The starting design is a helical minibinder of 74 residues, modelled with its third helix lying against an SRPBCC family protein from Sphingomonadales. Every structure described here is computed, and so every statement about binding is a prediction and not a measurement.

Target sequence: MAVVTLAERIEAPADAVWDYVCWHGVAKLDQYSGGFFRKIEFQGDEPRVGITKTIYPHDGLPISERLESLDLADRTYRYRLTDVGSLPITDYRGYVRVTPAGPAACHLKIECEFTAVEVSEAEWIETWLAMETQLVTEIRRALAG

Starting binder sequence: SKEKREFLIDAMRRFFEELSKYAPKLDDFPEEKKKFEELVRKAEENPSRFRFYYLRIVLFFFSIINKLEEEERR

The two are predicted to dock like this:
């Protein structure tokens, strides 16, 4: 079991960043609508513990996530992968938090716990950081423009 | 399937060749070029993990695009 964290200061209000990283809000990102992934689908239209979402790669098995805890006041949630698809990991748990840093900035913290399967931890960590760095890049672009 | 993997690998090689239009800028990133070639090799050699190395190639392309855009903003 290993842990990797991405923590970024973003020059935008916490609520604006939360709009892109909350459970349903990630669908606004190009990566989930034909970019990096072909599409994402949600169970329901309101976040609550126990709902799922499914990410469909352009090729490969779908990835399913279940919402495990949610604190809207603290802009924090945790989830787990209930189906890892073709990813070389098991026991994946995710964490997302957005914390205000004044009215015009915030801190975004994204974290996962995982066990690597048939690849090194370093290979997964590099891949995961690249994925989450691209997500932060998309958010910065969306809020700048 | 094996046929679908070969198709995707060929598509990624063609995408890299199309990026050669930007060869002067890619030559500024020789370690990235070497890494791309290594990832393609790993995808070809590891059919059980093909999709993982394919994912890494796509992420790597985004990282290159981001670096090129940042260079142009200077």
């Amino acid at each position: 079991m290993a842990v990797v964290t991405l923590a970024e200061r973003i020059e935008a209000p916490a609520d604006a960043v939360w709009d892109y990283v909350c459970w349903h809000g990630v669908a606004k990102l190009d990566q989930y609508s034909g970019g990096f992934f072909r599409k994402i689908e949600f169970q329901g239209d309101e976040p609550r513990v126990g709902i799922t979402k499914t990410i469909y790669p352009h090729d490969g098995l779908p990835i399913s996530e279940r919402l495990e805890s949610l604190d809207l006041a603290d802009r924090t949630y945790r989830y787990r992968l209930t189906d890892v698809g073709s990813l070389p990991i098991t026991d994946y748990r995710g964490y997302v938090r957005v914390t205000p840093a004044g009215p015009a900035a915030c801190h975004l913290k994204i974290e996962c716990e995982f066990t690597a399967v048939e690849v090194s931890e370093a290979e997964w960590i590099e891949t995961w950081l690249a994925m989450e760095t691209q997500l932060v890049t998309e958010i910065r672009r969306a809020l700048a423009g | 399937s094996k046929e679908k993997r070969e198709f995707l690998i060929d598509a990624m090689r063609r995408f890299f060749e199309e990026l050669s239009k930007y060869a002067p800028k890619l030559d500024d990133f020789p370690e990235e070029k070497k890494k791309f070639e290594e990832l393609v090799r790993k995808a070809e050699e590891n059919p059980s993990r093909f999709r993982f190395y394919y994912l890494r190639i796509v992420l790597f392309f985004f990282s290159i695009i981001n670096k090129l855009e940042e260079e142009e903003r200077r």

The site consists of a helical stretch of the target, from E123 to R141, and several neighbouring loops. The binder's third helix supplies a hydrophobic core, with F52 lying among the target's P88, V119, E123, W124 and T127, and with L55, V58 and L59 gathered around the target's F36. Around this core, basic binder residues meet acidic target residues: K4 and R51 pair with D59, R49 with E118, K42 with E123, K35 with E126, and R56 with both E123 and E126. Farther along the helix, the binder's F62 and N66 reach the target's Q134, and its E69 pairs with R141. Each step mutates the best design so far, called the baseline, and is judged against it.

The first step, F52→H, is predicted to impair binding severely. The binder's phenylalanine lies in a largely nonpolar patch formed around the target's P88, V119 and W124, and with histidine the model no longer places the binder reliably. Histidine is also a flat ring, but it is smaller and has nitrogens that need hydrogen-bond partners, which probably makes it a poor fit here.

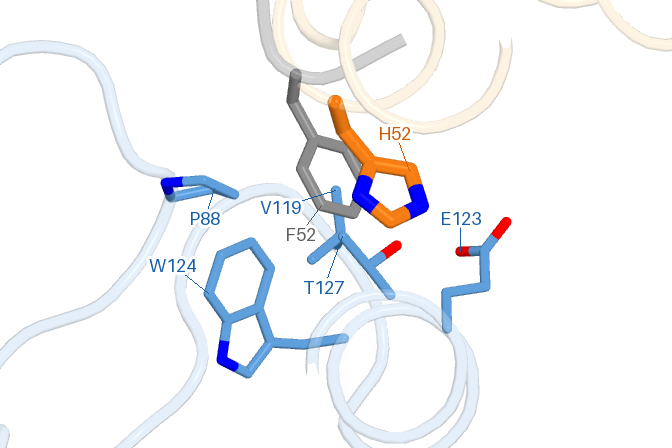
F52→H is shown with the old side chain in gray, the new one in orange, and target residues P88, V119, E123, W124 and T127 in blue. Dashes in these pictures mark polar contacts in a single prediction; the text goes by what most predictions agree on, which may be fewer bonds.

With K4→R + R56→P, the design ranks far lower. No dependable arrangement of the complex emerges, so the new contacts are unknown. Arginine at position 4 keeps the charge that faces the target's D59, whereas proline removes the side chain that bridges E123 and E126 and tends to disrupt a helix. Proline is the likelier cause on chemical grounds, although this step cannot separate the two.

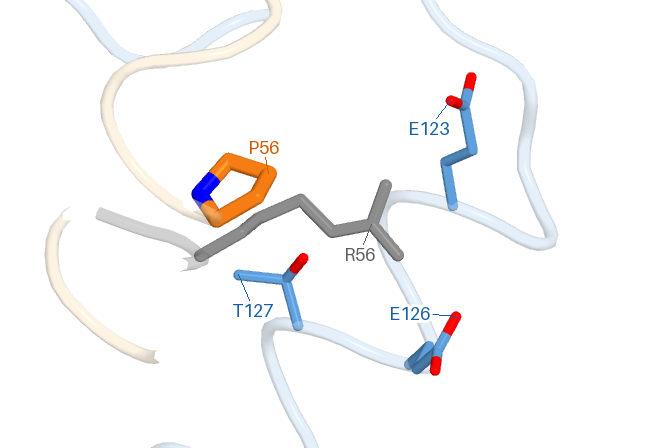
R56→P is shown with target residues E123, E126 and T127.

R56→K leaves the design much less likely to bind, by the model. The original arginine engages both target glutamates and hydrogen bonds to T127, while the lysine variant has no well-defined binding position. Since the charge is preserved, the result suggests a need for arginine's broad guanidinium group, which can donate hydrogen bonds in several directions.

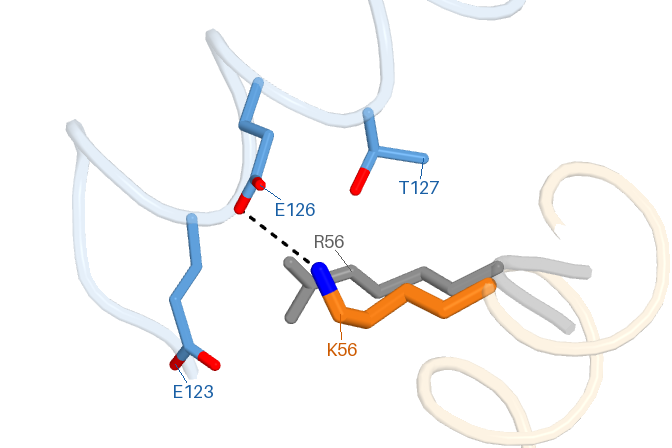
R56→K is shown with target residues E123, E126 and T127.

R56→H is expected to reduce affinity sharply. Once again the model cannot settle on a complex. Histidine is shorter than arginine and mostly uncharged at neutral pH, so it is unlikely to span the target's E123 and E126 or to offset their charge.

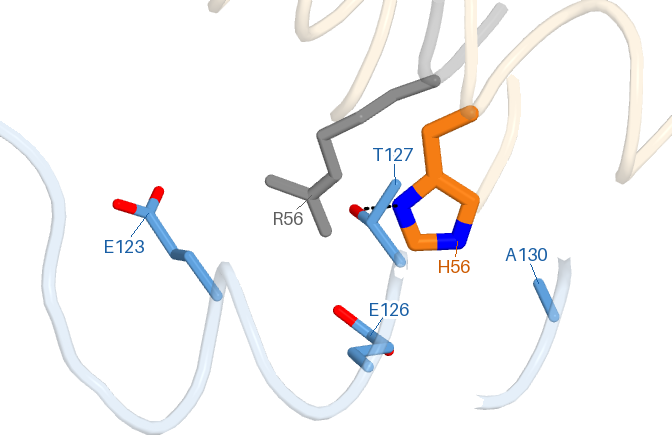
R56→H is shown with target residues E123, E126, T127 and A130.

R49→L, in the loop before the binder's third helix, is predicted to improve binding and becomes the baseline. The arginine touches the target's P88, forms a salt bridge with E118 and hydrogen bonds to the backbone of V117. Leucine gives these up and rests against V119, while elsewhere the binder's K4 loses its salt bridge with D59. A plausible reading is that extending the hydrophobic patch beside the binder's F52 is worth more than polar contacts at the rim, where water competes for them.

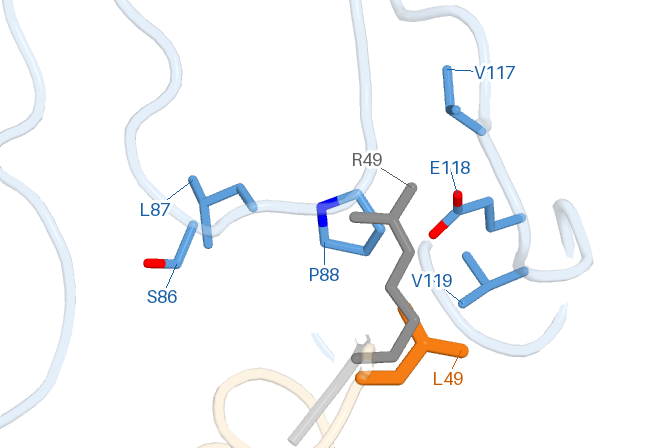
R49→L is shown with target residues S86, L87, P88, V117, E118 and V119.

E6→K + S48→Q is expected to enhance affinity greatly, and both mutations join L49 in the baseline. Position 6, in the first helix, has no lasting contact with the target as either residue, and loop position 48 only grazes E118 before and after. Elsewhere, the binder's K4 recovers its salt bridge with D59 and its L55 gains contact with F36. Replacing an acid with a base may suit this acidic site from a distance, but the direct contacts do not explain the gain, and neither mutation can be credited alone.

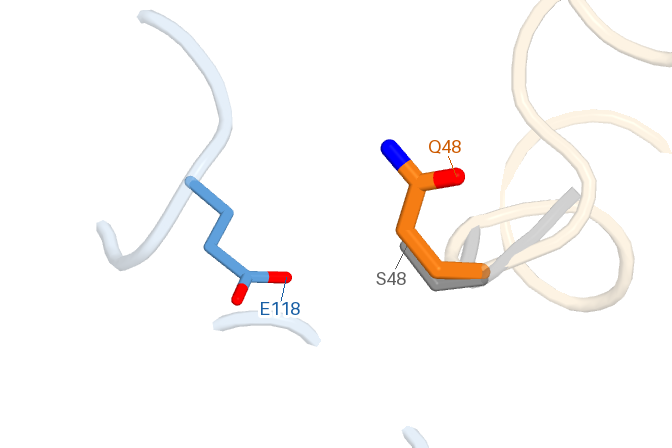
S48→Q is shown with target residue E118.

The next step, R51→Y, ranks far below this new baseline. Tyrosine, near the start of the third helix, keeps the arginine's contacts with the target's D59, G60 and S86 and adds P57 and L87. However, it cannot form a salt bridge with D59, and the binder's K4 loses its own bridge to that residue too. The wider contact apparently fails to compensate for leaving the aspartate without a charged partner.

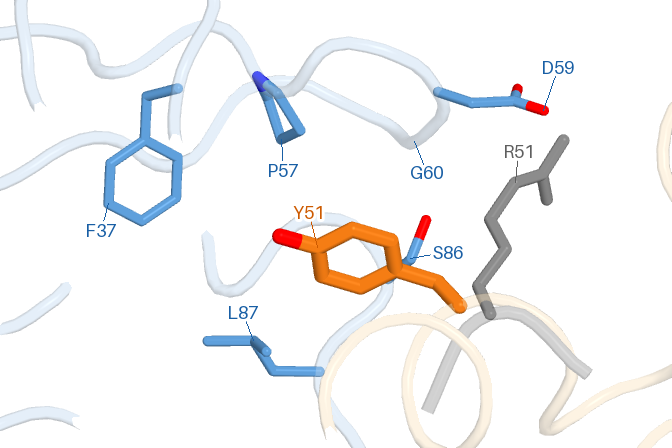
R51→Y is shown with target residues F37, P57, D59, G60, S86 and L87.

F52→Y + F62→Y is predicted to impair binding heavily. Y52 stays in the same patch and hydrogen bonds to the target's T127 and the backbone of E123, while Y62 touches F36 and Q134 just as the baseline's phenylalanine does. The binder's Y53 and R56 lie closer against E123, but L49 loses V119 and L55 loses T127. Accommodating a hydroxyl at position 52 may disturb the neighbouring hydrophobic contacts, though the loss cannot be assigned to either mutation.

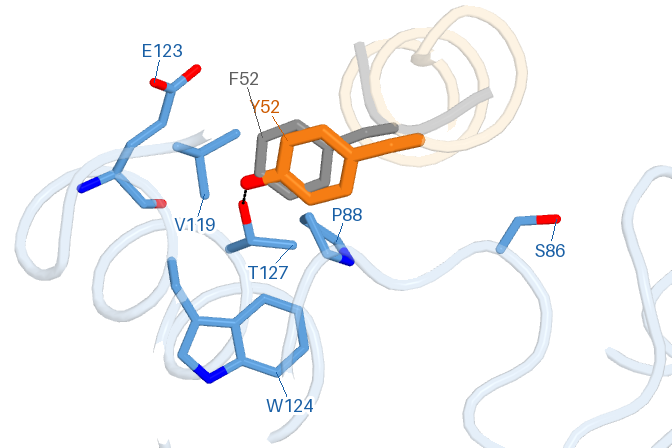
F52→Y is shown with target residues S86, P88, V119, E123, W124 and T127.

Combining R51→Y + F62→Y gives a design that is less likely to bind, by the model. Y51 again spreads over the target's loops without a salt bridge to D59, and Y62 retains F36 and Q134. The decline is smaller than with R51→Y alone, perhaps because the binder's K4 is not seen to lose D59 this time.

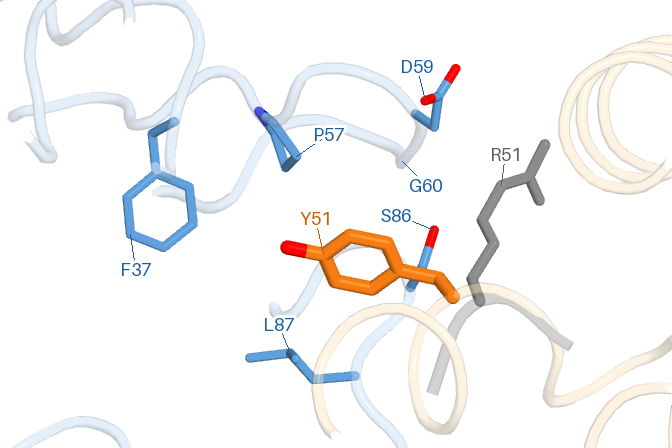
R51→Y is shown with target residues F37, P57, D59, G60, S86 and L87.

On its own, F62→Y is expected to reduce affinity substantially. The ring meets the target's F36 and Q134 both before and after, so the contacts offer no explanation, although a hydroxyl without a partner could carry a cost. This mutation also weakens any case against Y52 from the earlier pair. Moreover, the tyrosines at 51 and 62 each fare worse alone than together, so their predicted effects do not simply add.

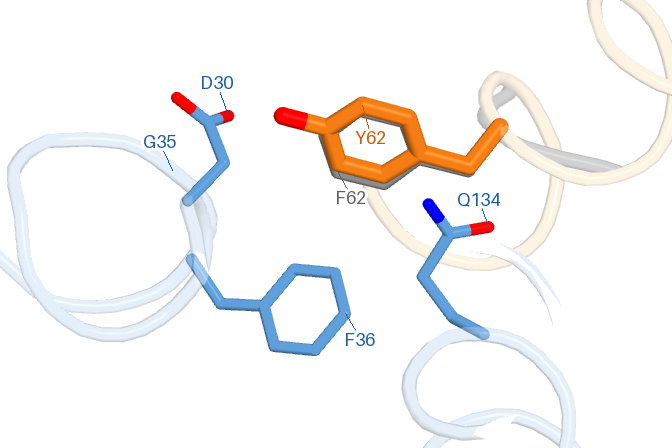
F62→Y is shown with target residues D30, G35, F36 and Q134.

The design carrying Q48→K ranks lower. Where the binder's glutamine merely brushes the target's E118, lysine forms a salt bridge with it, and the contacts show no reason for the decline. Together with R49→L, which gives up a bridge to the same glutamate, this suggests that pairing with E118 brings little benefit.

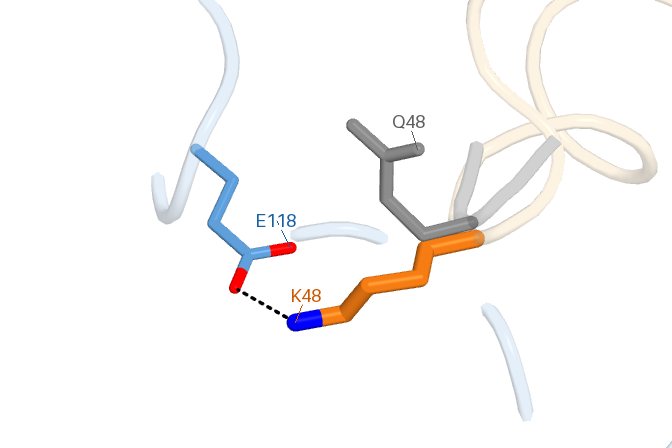
Q48→K is shown with target residue E118.

K4→R leaves predicted binding essentially unchanged, and the baseline keeps its lysine. Either side chain reaches from the first helix to form a salt bridge with the target's D59, so positive charge seems to matter more here than shape. The result also supports, on a different baseline, the suspicion that proline caused the loss in K4→R + R56→P.

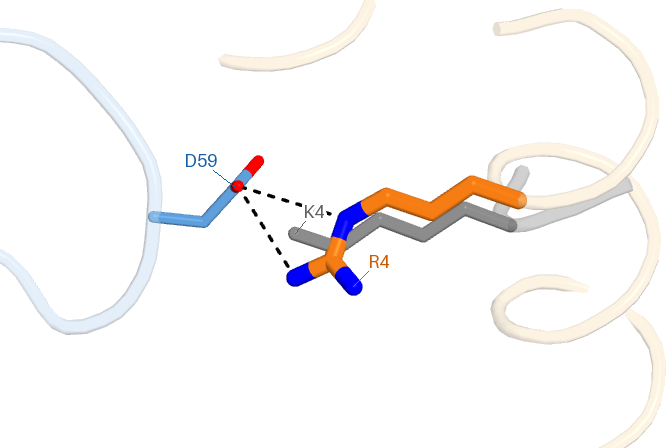
K4→R is shown with target residue D59.

In the second helix, K35→R + K42→H makes binding much less likely, by the model. R35 preserves the salt bridge with the target's E126, but H42 loses the bridge with E123 and makes no stable contact in its place. The shorter, largely neutral histidine is therefore the more probable cause, though neither mutation is tested alone.

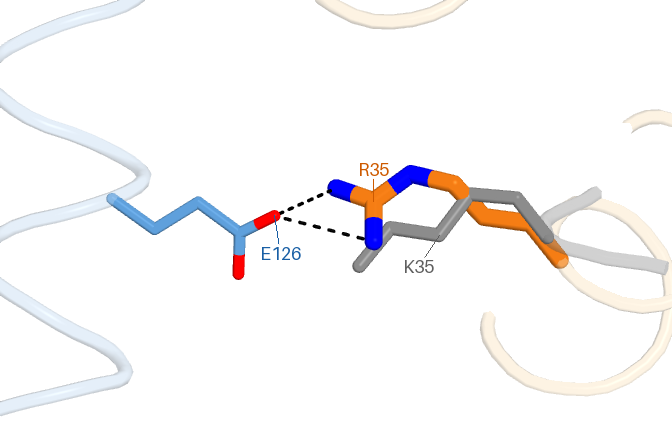
K35→R is shown with target residue E126.

V58→I is predicted to impair binding. The binder's valine sits against the target's F36, whereas isoleucine, despite its extra carbon, makes no consistent contact with the target. The larger branched side chain may be unable to adopt an orientation that fits beside the ring.

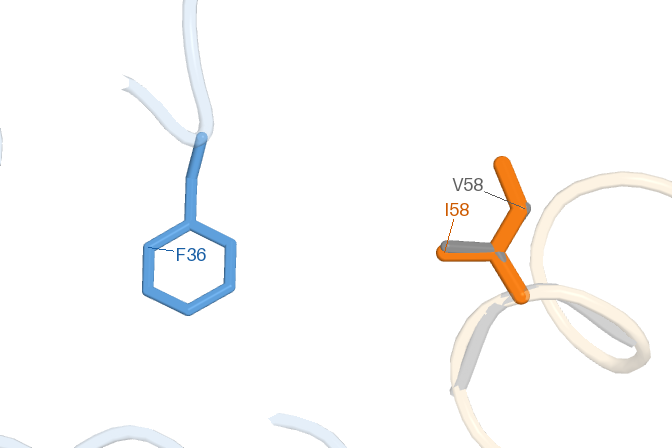
V58→I is shown with target residue F36.

Tried again on the current baseline, R56→K ranks far lower. This time the complex is defined well enough to inspect: lysine keeps the salt bridge with the target's E126 and the hydrogen bond to T127, but loses E123. The binder's Y53 moves against E123, and its K4 loses D59. These changes fit the inference that arginine matters because it can hold both glutamates at once.

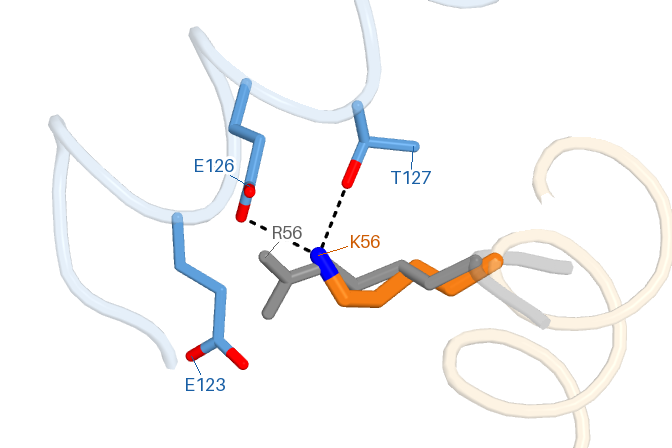
R56→K is shown with target residues E123, E126 and T127.

F62→D is expected to reduce affinity. Aspartate still touches the target's Q134 but no longer reaches F36. The mutation removes an aromatic contact and places a negative charge near a hydrophobic group, either of which could contribute.

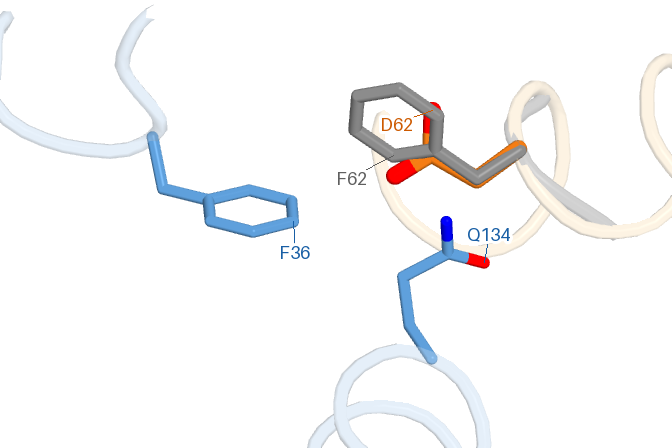
F62→D is shown with target residues F36 and Q134.

A lower rank also follows F62→L. Leucine likewise keeps the target's Q134 and loses F36, which suggests that hydrophobicity cannot replace the reach of the ring. Contact with F36 is not the whole explanation at this position, however, because tyrosine alone retains it and fares worse than either leucine or aspartate.

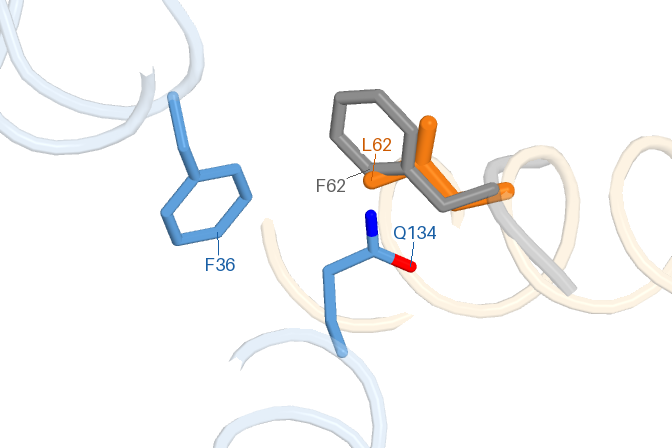
F62→L is shown with target residues F36 and Q134.

F62→Y + E71→Y ranks about level with the baseline and is not carried forward. Y62 keeps its contacts with the target's F36 and Q134 and now hydrogen bonds to the backbone of F36, while the binder's Y53 gains contact with E123. Position 71, late in the third helix, stays clear of the target as either residue. Comparison with F62→Y alone indicates that E71→Y offsets the predicted loss indirectly, perhaps by removing a negative charge or by letting the hydroxyl of Y62 find a partner.

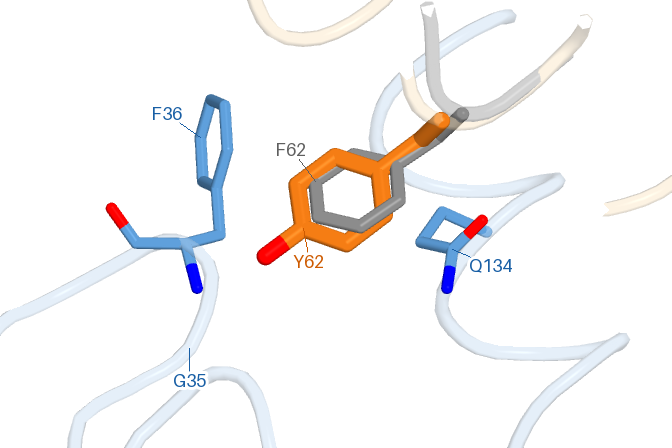
F62→Y is shown with target residues G35, F36 and Q134.

With E69→D, the design is less likely to bind, by the model. Both acids form a salt bridge with the target's R141, so the contacts do not account for the difference. Aspartate is shorter and less favorable in a helix, which may strain the pairing or loosen this end of the binder.

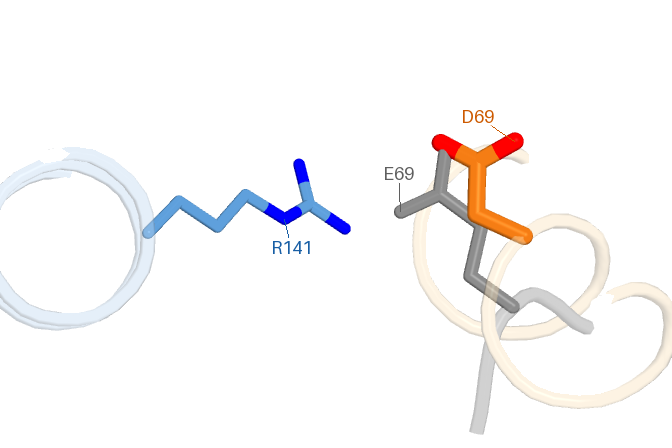
E69→D is shown with target residue R141.

The best design overall carries E6→K + S48→Q + R49→L. It ranks far above the starting design, and its interface is predicted with confidence.

Final binder sequence: SKEKRKFLIDAMRRFFEELSKYAPKLDDFPEEKKKFEELVRKAEENPQLFRFYYLRIVLFFFSIINKLEEEERR

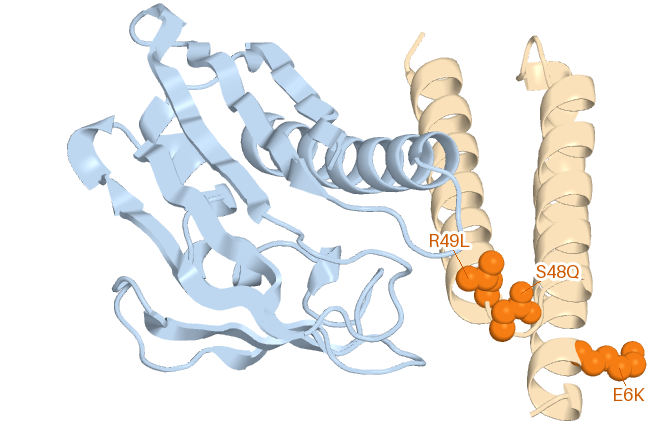
The whole final complex is shown with the target in pale blue, the binder in pale orange, and the side chains that differ from the start as orange spheres.

For this target, the predictions favor a hydrophobic core bordered by well-placed charges. The core is best served by phenylalanine at binder position 52, against the target's P88, V119 and W124, with leucine at 49 beside V119. Around the target's F36, the preferred residues are valine at 58 and phenylalanine at 62, alongside the untested leucines at 55 and 59. At the border, the model favors arginine at 56 for E123 and E126, arginine at 51 and either lysine or arginine at 4 for D59, and glutamate at 69 for R141. The lysines at 35 and 42 are best retained, and K6 and Q48 are supported as a pair.

The predictions argue against histidine at 52, lysine, histidine or proline at 56, and trading the charge at 51 for a ring. They also disfavor a bulkier side chain at 58, smaller ones at 62 and 69, and tyrosine at 62 on its own. An added contact is no guarantee of better predicted binding, as the salt bridge from position 48 to the target's E118 shows.